Side-chain swaps in a nanobody against Helicobacter HrcA

The starting design was a 119-residue nanobody that sat with all three CDR loops against helices and loops of HrcA, a transcriptional regulator of heat shock genes from Helicobacter. All structures and outcomes here were computed rather than measured, and real binding may differ.

Target: MSKKDLLLSRVIVEYLKHKEPIGSESLKSLMNTKISSATIRNYFKALADEGLLFQPHVSSGRIPTLGALKSYWYKQLDTKSLVEVDSVKCIQEACFAAELFCAVSVEESNRLCNIQRLQDDKLLLEFERIGITLPFSSALERFLHELKGLEVIDVRKIAHQVRAQSLLDALSCVQSRNLTYFGVGAMAQAYIHNTNEQSFYSIIDGSMFDFLESGMYCEEVLPKGYMAIMQDIKLKTHPDKKTRMLCIGALDRDFAYFYGCIQS

Starting design: EVQLVESGGGLVQAGGSLRLSCAASGFFVDIYNMYWYRQAPGKQRVVVASIRAGNIISYSNSVKGRFTISRDNAKNTVYLQMNSLKPEDTAVYYCARQRIGSSSGVDHWGQGTQVTVSS

Here is the predicted structure of the unmutated complex.
């Protein structure tokens, strides 16, 4: 938009490629407008004052801050749209090339079909694939009748929202997805120095798919310097199944390249 | 302000060649997904070719092997080299910019350039 914004974008792109500070002379040759090195240095100072660039050493070029990288990805990525992907193998290959973690969740349909009161003060919940029992409560029976016809994943989301722990525990044995991971090593690096292990477990056991909406996330669910993308996808190998991908990596990874590789 | 300006269209005989150019301003073409679309008379605008982040290139089946998309980052320009042109390639060709990850979110269009292929 502005020349300052264009300059910042160029710095970020070059940093994502080379992971090295960029100087005013190098940047001058990459701009598509006539701009002096003195003008570039003035923009470097302004962007540093805004907390978007810094110098790692007094004689070095500039590096984007974590805040600048975060803002860049929020602007550049459209994570709300459905992305078509040929296969899970495409995701695996892209993860390897971009040094990212991905988990792919393929939902299996399993709707709540019926609720019956049994002897011994139990409720029977009949899903398409399995029946489970809970202790009887007339309030619980009325509540569950409102959920009839919903997929088990949606029943689980609602139970979580209302903090119905006994229902959540009972639902734990009801299959709602097939889960595949790639690149666990890339994600594990986020937890080497800081241990908010609760988010790590939620990623590994797949529970994050139950509770996060599609979108981008940073420190609200991950250690500082990392980004997660919950992305709706359509696999050509399973076009009728609802599929989501959780992509995680350091902010300095090339998420743009990753998306370029997976889109069909 | 973001602008996309197409040029290089015209009238050409079947079997001939044209090179379309899309000059961009207000952004860098290598940061976005760049597309060529075309719209034949009475038809919907459809994708012809794309060049995405990491220089990942895709073509529609109808042009694969005949058309080549490229970009020149120094000139901030995207090209479409069209060879072995057919009368069914007659259309208005549009340059388009898309945010990364979007499957439907073209956020800027050029004005288009007419390509007419005579038999």
């Amino acid at each position: 938009m502005s020349k300052k914004d264009l300059l910042l974008s160029r710095v970020i792109v070059e940093y994502l490629k080379h992971k090295e500070p960029i100087g005013s002379e190098s940047l001058k040759s990459l701009m598509n407008t006539k701009i002096s090195s003195a003008t570039i240095r003035n923009y470097f100072k302004a962007l540093a004052d805004e907390g978007l660039l810094f110098q790692p050493h007094v004689s070095s070029g500039r590096i984007p801050t974590l805040g600048a990288l975060k803002s860049y990805w929020y602007k550049q990525l459209d994570t709300k749209s459905l992305v078509e992907v040929d296969s899970v193998k495409c995701i695996q290959e892209a993860c390897f090339a971009a040094e990212l973690f991905c988990a792919v969740s393929v939902e299996e349909s399993n709707r709540l079909c019926n609720i019956q009161r049994l002897q011994d003060d139990k409720l029977l919940l009949e899903f398409e694939r399995i029946g489970i029992t809970l202790p009887f409560s007339s309030a619980l029976e009325r509540f569950l009748h409102e959920l009839k016809g919903l997929e088990v994943i949606d029943v689980r989301k609602i139970a979580h929202q209302v903090r119905a722990q006994s229902l959540l525990d009972a639902l734990s044995c009801v299959q709602s997805r097939n889960l595949t991971y790639f690149g666990v090593g890339a994600m594990a690096q986020a937890y080497i120095h800081n241990t908010n292990e609760q988010s790590f477990y939620s990623i590994i056991d797949g529970s994050m798919f139950d509770f996060l909406e599609s979108g981008m996330y940073c420190e609200e669910v991950l250690p500082k310097g990392y980004m997660a993308i919950m992305q709706d996808i359509k696999l050509k190998t399973h076009p009728d199944k609802k599929t989501r991908m959780l992509c995680i990596g350091a902010l300095d990874r090339d998420f743009a390249y990753f998306y370029g590789c997976i889109q069909s | 302000e973001v602008q996309l300006v197409e040029s290089g269209g015209g009238l050409v005989q079947a079997g001939g060649s044209l090179r379309l150019s899309c000059a961009a301003s207000g952004f860098f073409v290598d940061i976005y997904n760049m597309y060529w679309y075309r719209q034949a008379p009475g038809k919907q605008r459809v994708v012809v070719a794309s060049i995405r982040a990491g220089n990942i290139i895709s073509y529609s089946n109808s042009v694969k092997g005949r058309f080549t998309i490229s970009r020149d980052n120094a000139k901030n320009t995207v090209y479409l080299q069209m060879n072995s042109l057919k009368p069914e390639d007659t259309a208005v060709y549009y340059c388009a910019r898309q945010r990364i990850g979007s499957s439907s979110g073209v956020d800027h269009w050029g004005q288009g350039t007419q390509v007419t292929v005579s038999s």

Numbering is sequential along each chain, not by an antibody scheme. CDR1 lay against target R10, V13 and Q76, CDR2 covered the target from A256 to Q263, and CDR3 ran along target K75 to L82. Each design was made from the best one so far, called the template.

The first swap, G105S, changed a CDR3 glycine that had no lasting contact with HrcA. In the G105S variant, predicted recognition of the target was better. The serine hydrogen-bonded to target D78, and pairing a hydroxyl with that carboxylate probably explained the gain. This design became the template.

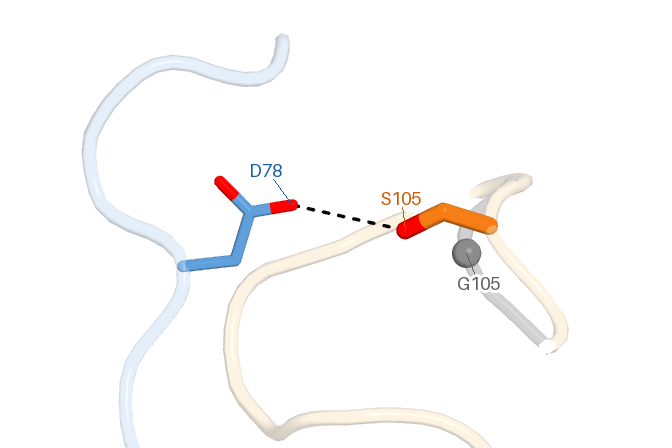
G105S beside target D78, with the old residue in gray, the new side chain in orange and the target in blue. The close-ups each come from a single predicted structure, whose polar contacts are dashed; the text counts only contacts that most of the models share.

F28D+S58K replaced a CDR1 phenylalanine resting on target L6, R10 and M31, and a CDR2 serine with no regular partner. The predicted outcome was a more stable complex. Binder D28 formed a salt bridge with target R10 and touched target N32, while binder K58 hydrogen-bonded to the target backbone at C261 and Q263. Either the charge pairing or lysine's longer reach could have helped. Both swaps were carried forward.

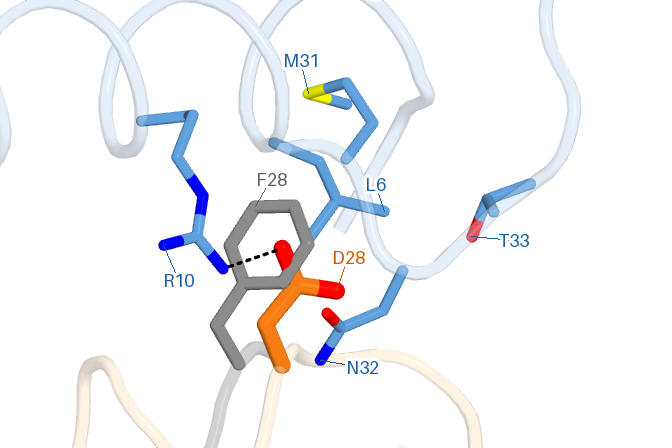
F28D among target L6, R10, M31 and N32.

R52N+S103R altered CDR2 R52, which hydrogen-bonded to the target backbone at G260, Q263 and S264, and CDR3 S103, which did so at target L82 and E84. Versus the template, this variant was predicted to be much the weaker binder. It could not be placed reliably on HrcA and was dropped. Asparagine may have been too short to replace arginine's bonds, although S103R could also have been responsible.

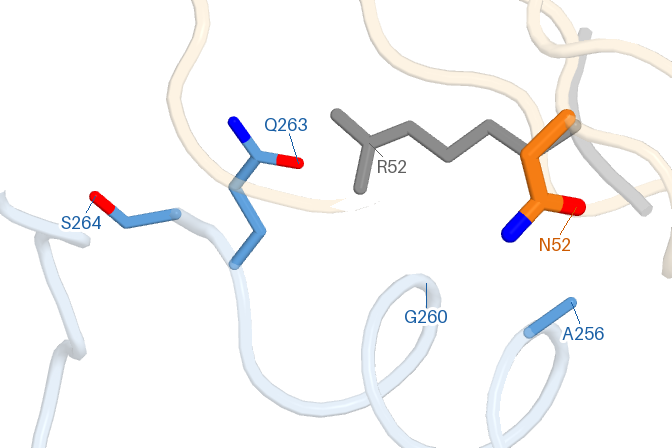
R52N with target A256, G260, Q263 and S264.

I100G+S105G removed two CDR3 side chains: an isoleucine lying against target L77, A256 and Y259, and the serine bonded to target D78. Relative to the template, this did essentially nothing to predicted binding. Binder G100 made backbone hydrogen bonds with target Q76 and D78, binder G105 had no stable contact, and binder R99 settled against target Q76. The contacts did not clearly explain why the losses cost so little. The template was kept.

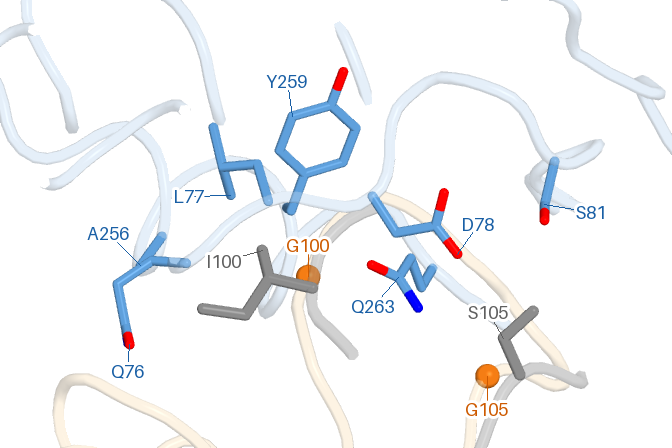
I100G+S105G with target Q76, L77, D78, A256 and Y259.

Y32R+G54Y exchanged a CDR1 tyrosine hydrogen-bonded to target Q76 and a CDR2 glycine that only grazed target Y257. Placed in the template, the pair seemed favorable to predicted binding. Binder R32 kept the bond to target Q76 and also leaned on it. Binder Y54 lay against target K17, D254 and Y257 and hydrogen-bonded to the aspartate. A ring filling largely unused surface was a plausible cause, but neither swap was tried alone. This design became the template.

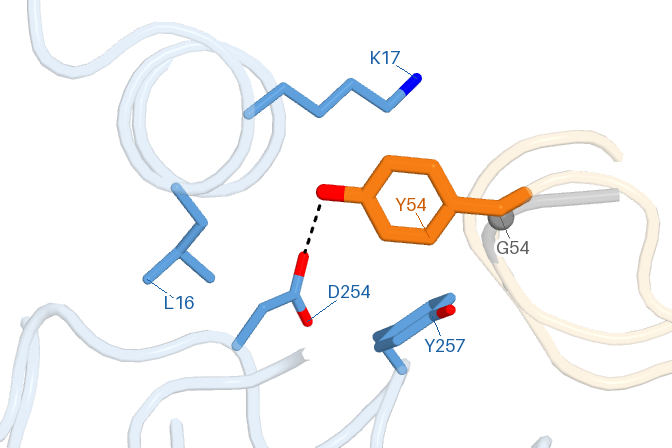
G54Y among target L16, K17, D254 and Y257.

R52N+I100G shortened the arginine bonded to the target's C-terminal backbone and the isoleucine nestled against target Q76, L77, A256 and Y259. The sequence containing both was predicted to bind far more loosely and was discarded. Binder N52 merely brushed target G260, and binder G100 kept only its backbone bond to target Q76. Binder R32 lost its bond to target Q76, and binder A53 left target A256. Losing the two large side chains probably loosened neighboring contacts.

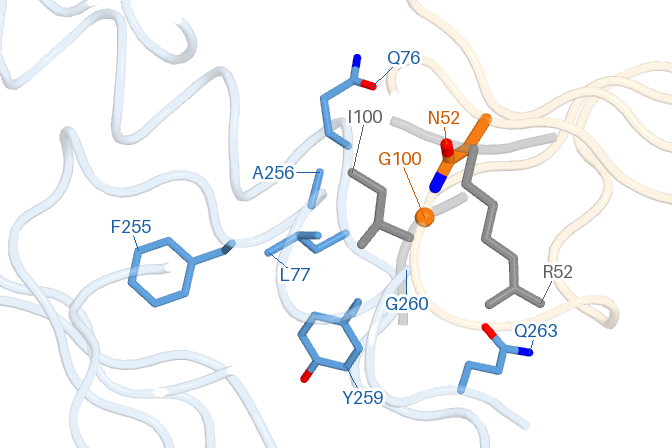
R52N+I100G with target Q76, L77, A256, Y259, G260 and Q263.

N55D+I100L changed a CDR2 asparagine without a consistent contact and the same isoleucine. In this variant, predicted recognition of the target was intact, and the template stood. Binder D55 remained unengaged, while binder L100 reproduced the isoleucine's contacts and added target W73. Elsewhere, binder D30 gained a bond to target N32, but some contact with target Q263 was lost. The largely nonpolar patch apparently accepted either branched side chain.

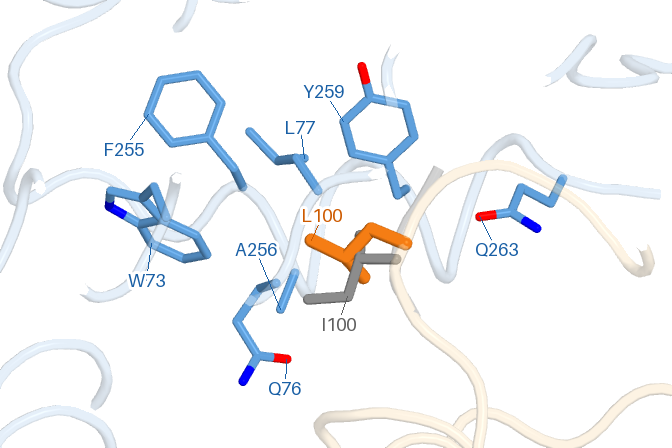
I100L among target W73, Q76, L77, A256 and Y259.

I31R replaced a CDR1 isoleucine that sat on target S9 and V13. The predicted outcome was a strongly destabilized complex, and the swap was rejected. The nanobody shifted, and its R31 formed a salt bridge with target D254 but lay near the like-charged target K17. Binder D30 lost its salt bridge to target R10, and binder R32 its bond to target Q76. A long, charged side chain probably did not suit the small site around the valine.

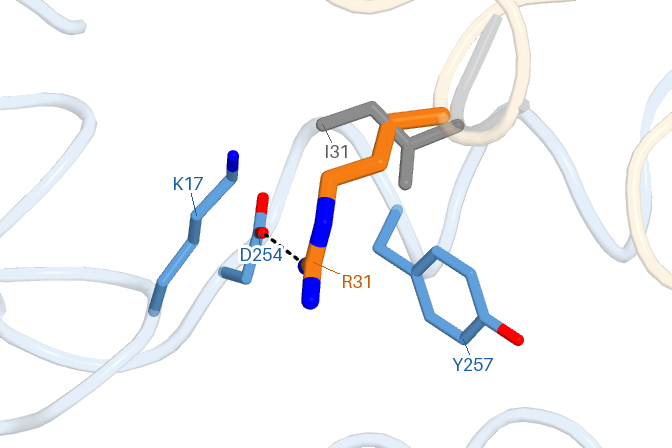
I31R with target K17, D254 and Y257, the old binder superimposed on the new pose.

I100G alone removed the side chain touching target Q76, L77, A256 and Y259. Versus the template, this variant was expected to be a far weaker binder and was not kept. The glycine only skimmed target D78 and Q263, binder A53 left target A256, and binder G101 lost its bond to target Q231. The isoleucine probably helped seat CDR3 in this template. That need seemed to depend on context, since glycine had been tolerated alongside S105G before Y32R+G54Y was introduced.

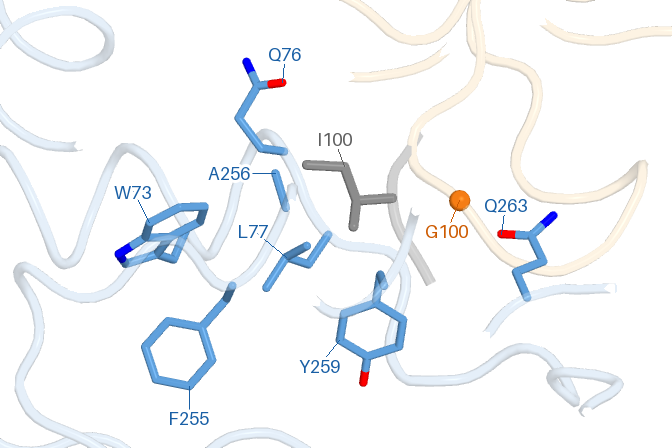
I100G with target W73, Q76, L77, A256, Y259 and Q263.

Y35F+R52E changed a CDR1 tyrosine in marginal contact with target Q263 and the arginine bonded to target G260, Q263 and S264. Relative to the template, the pair greatly reduced predicted binding and was set aside. No dependable pose emerged. Glutamate cannot donate hydrogen bonds to backbone carbonyls as arginine does, which offered a likely reason, though a contribution from Y35F was not excluded.

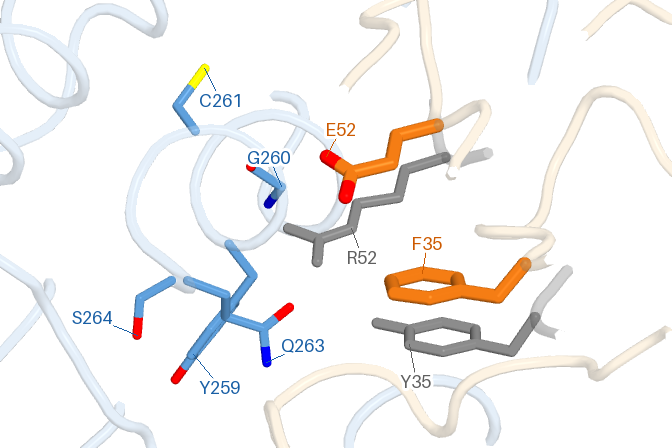
Y35F+R52E beside target Y259, G260, C261, Q263 and S264.

Y54F+S102G took the hydroxyl from the tyrosine bonded to target D254, and replaced a CDR3 serine that touched target D78 and made a backbone bond to target Q263. Placed in the template, the pair appeared highly unfavorable to predicted binding and was not adopted. The pose was too uncertain to assign contacts. A lost hydrogen bond, a more flexible CDR3, or both might have been responsible.

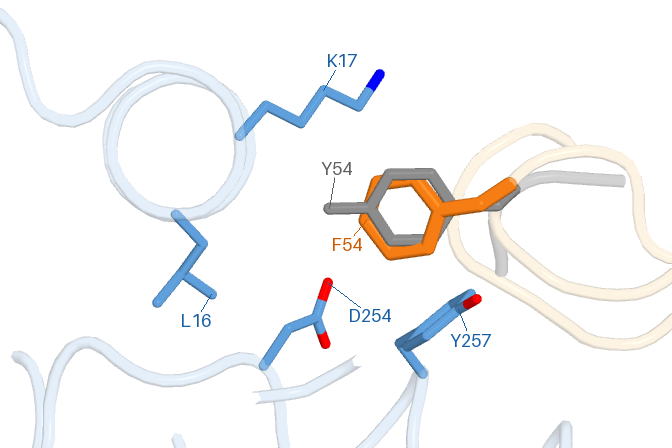
Y54F with target L16, K17, D254 and Y257.

Y54W enlarged the ring lying against target K17, D254 and Y257. The sequence containing it was predicted to bind about as tightly, so tyrosine stayed. The tryptophan still rested on target K17 and Y257 and hydrogen-bonded to target D254. Its indole NH presumably stood in for the tyrosine hydroxyl.

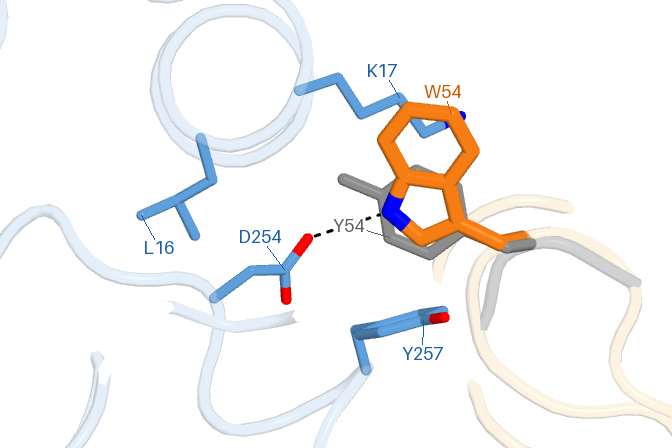
Y54W with target L16, K17, D254 and Y257.

S104D replaced a CDR3 serine that lightly touched target S81. In this variant, predicted recognition of the target was about the same, and the template was retained. The aspartate found no steady partner, suggesting that this position lay at the edge of the interface.

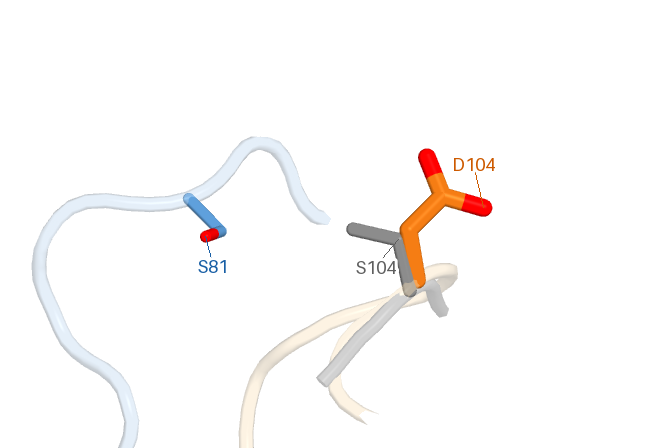
S104D beside target S81.

R32I+G101D changed the CDR1 arginine bonded to target Q76 and a CDR3 glycine whose backbone bonded to target Q231 and Q263. The predicted outcome was a much less stable complex, and neither swap was kept. No trustworthy placement was found. Isoleucine's side chain cannot hydrogen-bond, and aspartate may have crowded a closely fitting loop, but the two effects were not separated.

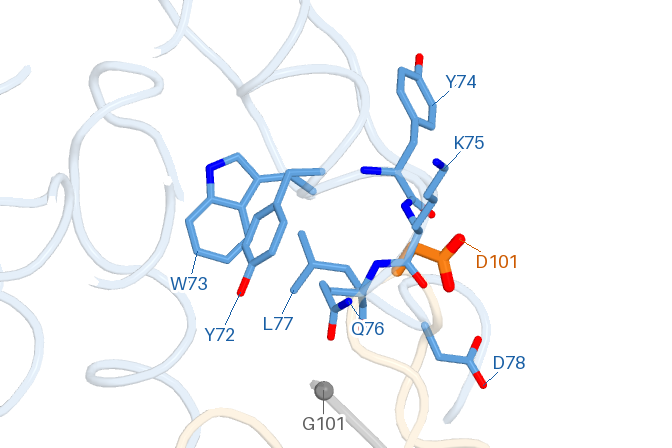
G101D near target Y72 to D78, with the variant superimposed on the earlier design's pose.

The best design overall carried F28D+Y32R+G54Y+S58K+G105S. It was predicted to bind far better than the starting design, with a confidently modelled interface.

Final design: EVQLVESGGGLVQAGGSLRLSCAASGFDVDIRNMYWYRQAPGKQRVVVASIRAYNIIKYSNSVKGRFTISRDNAKNTVYLQMNSLKPEDTAVYYCARQRIGSSSSVDHWGQGTQVTVSS

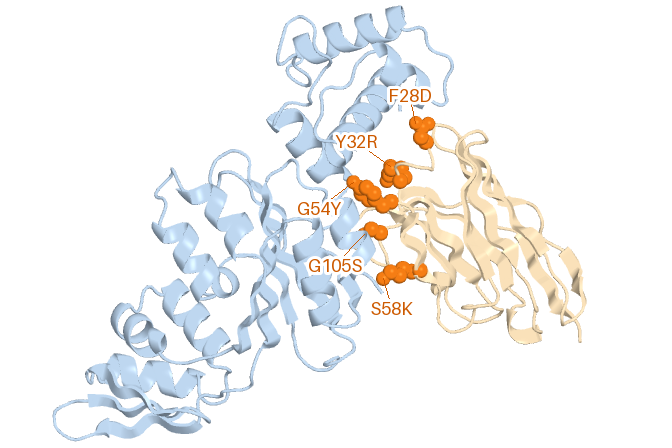
The whole final complex, with HrcA in pale blue, the nanobody in pale orange and side chains differing from the start as orange spheres.

The predictions favored a binder that combined nonpolar packing with well-placed polar groups. In CDR1, this meant acids at 28 and 30 facing target R10, isoleucine at 31 on target V13, and a hydrogen-bonding side chain at 32 for target Q76. In CDR2, it meant long, basic donors at 52 and 58 for the target's C-terminal backbone, nonpolar residues at 53 and 56, and tyrosine or tryptophan at 54 for target D254 and Y257. In CDR3, it meant isoleucine or leucine at 100 against target L77, A256 and Y259, glycine at 101, and serines at 102 and 105 beside target D78. Binder positions 55 and 104 tolerated aspartate.

The clearest swaps to avoid in the best design were I31R and I100G. On evidence from paired swaps only, the predictions also disfavored a short or acidic residue at binder position 52, as well as Y54F+S102G and R32I+G101D.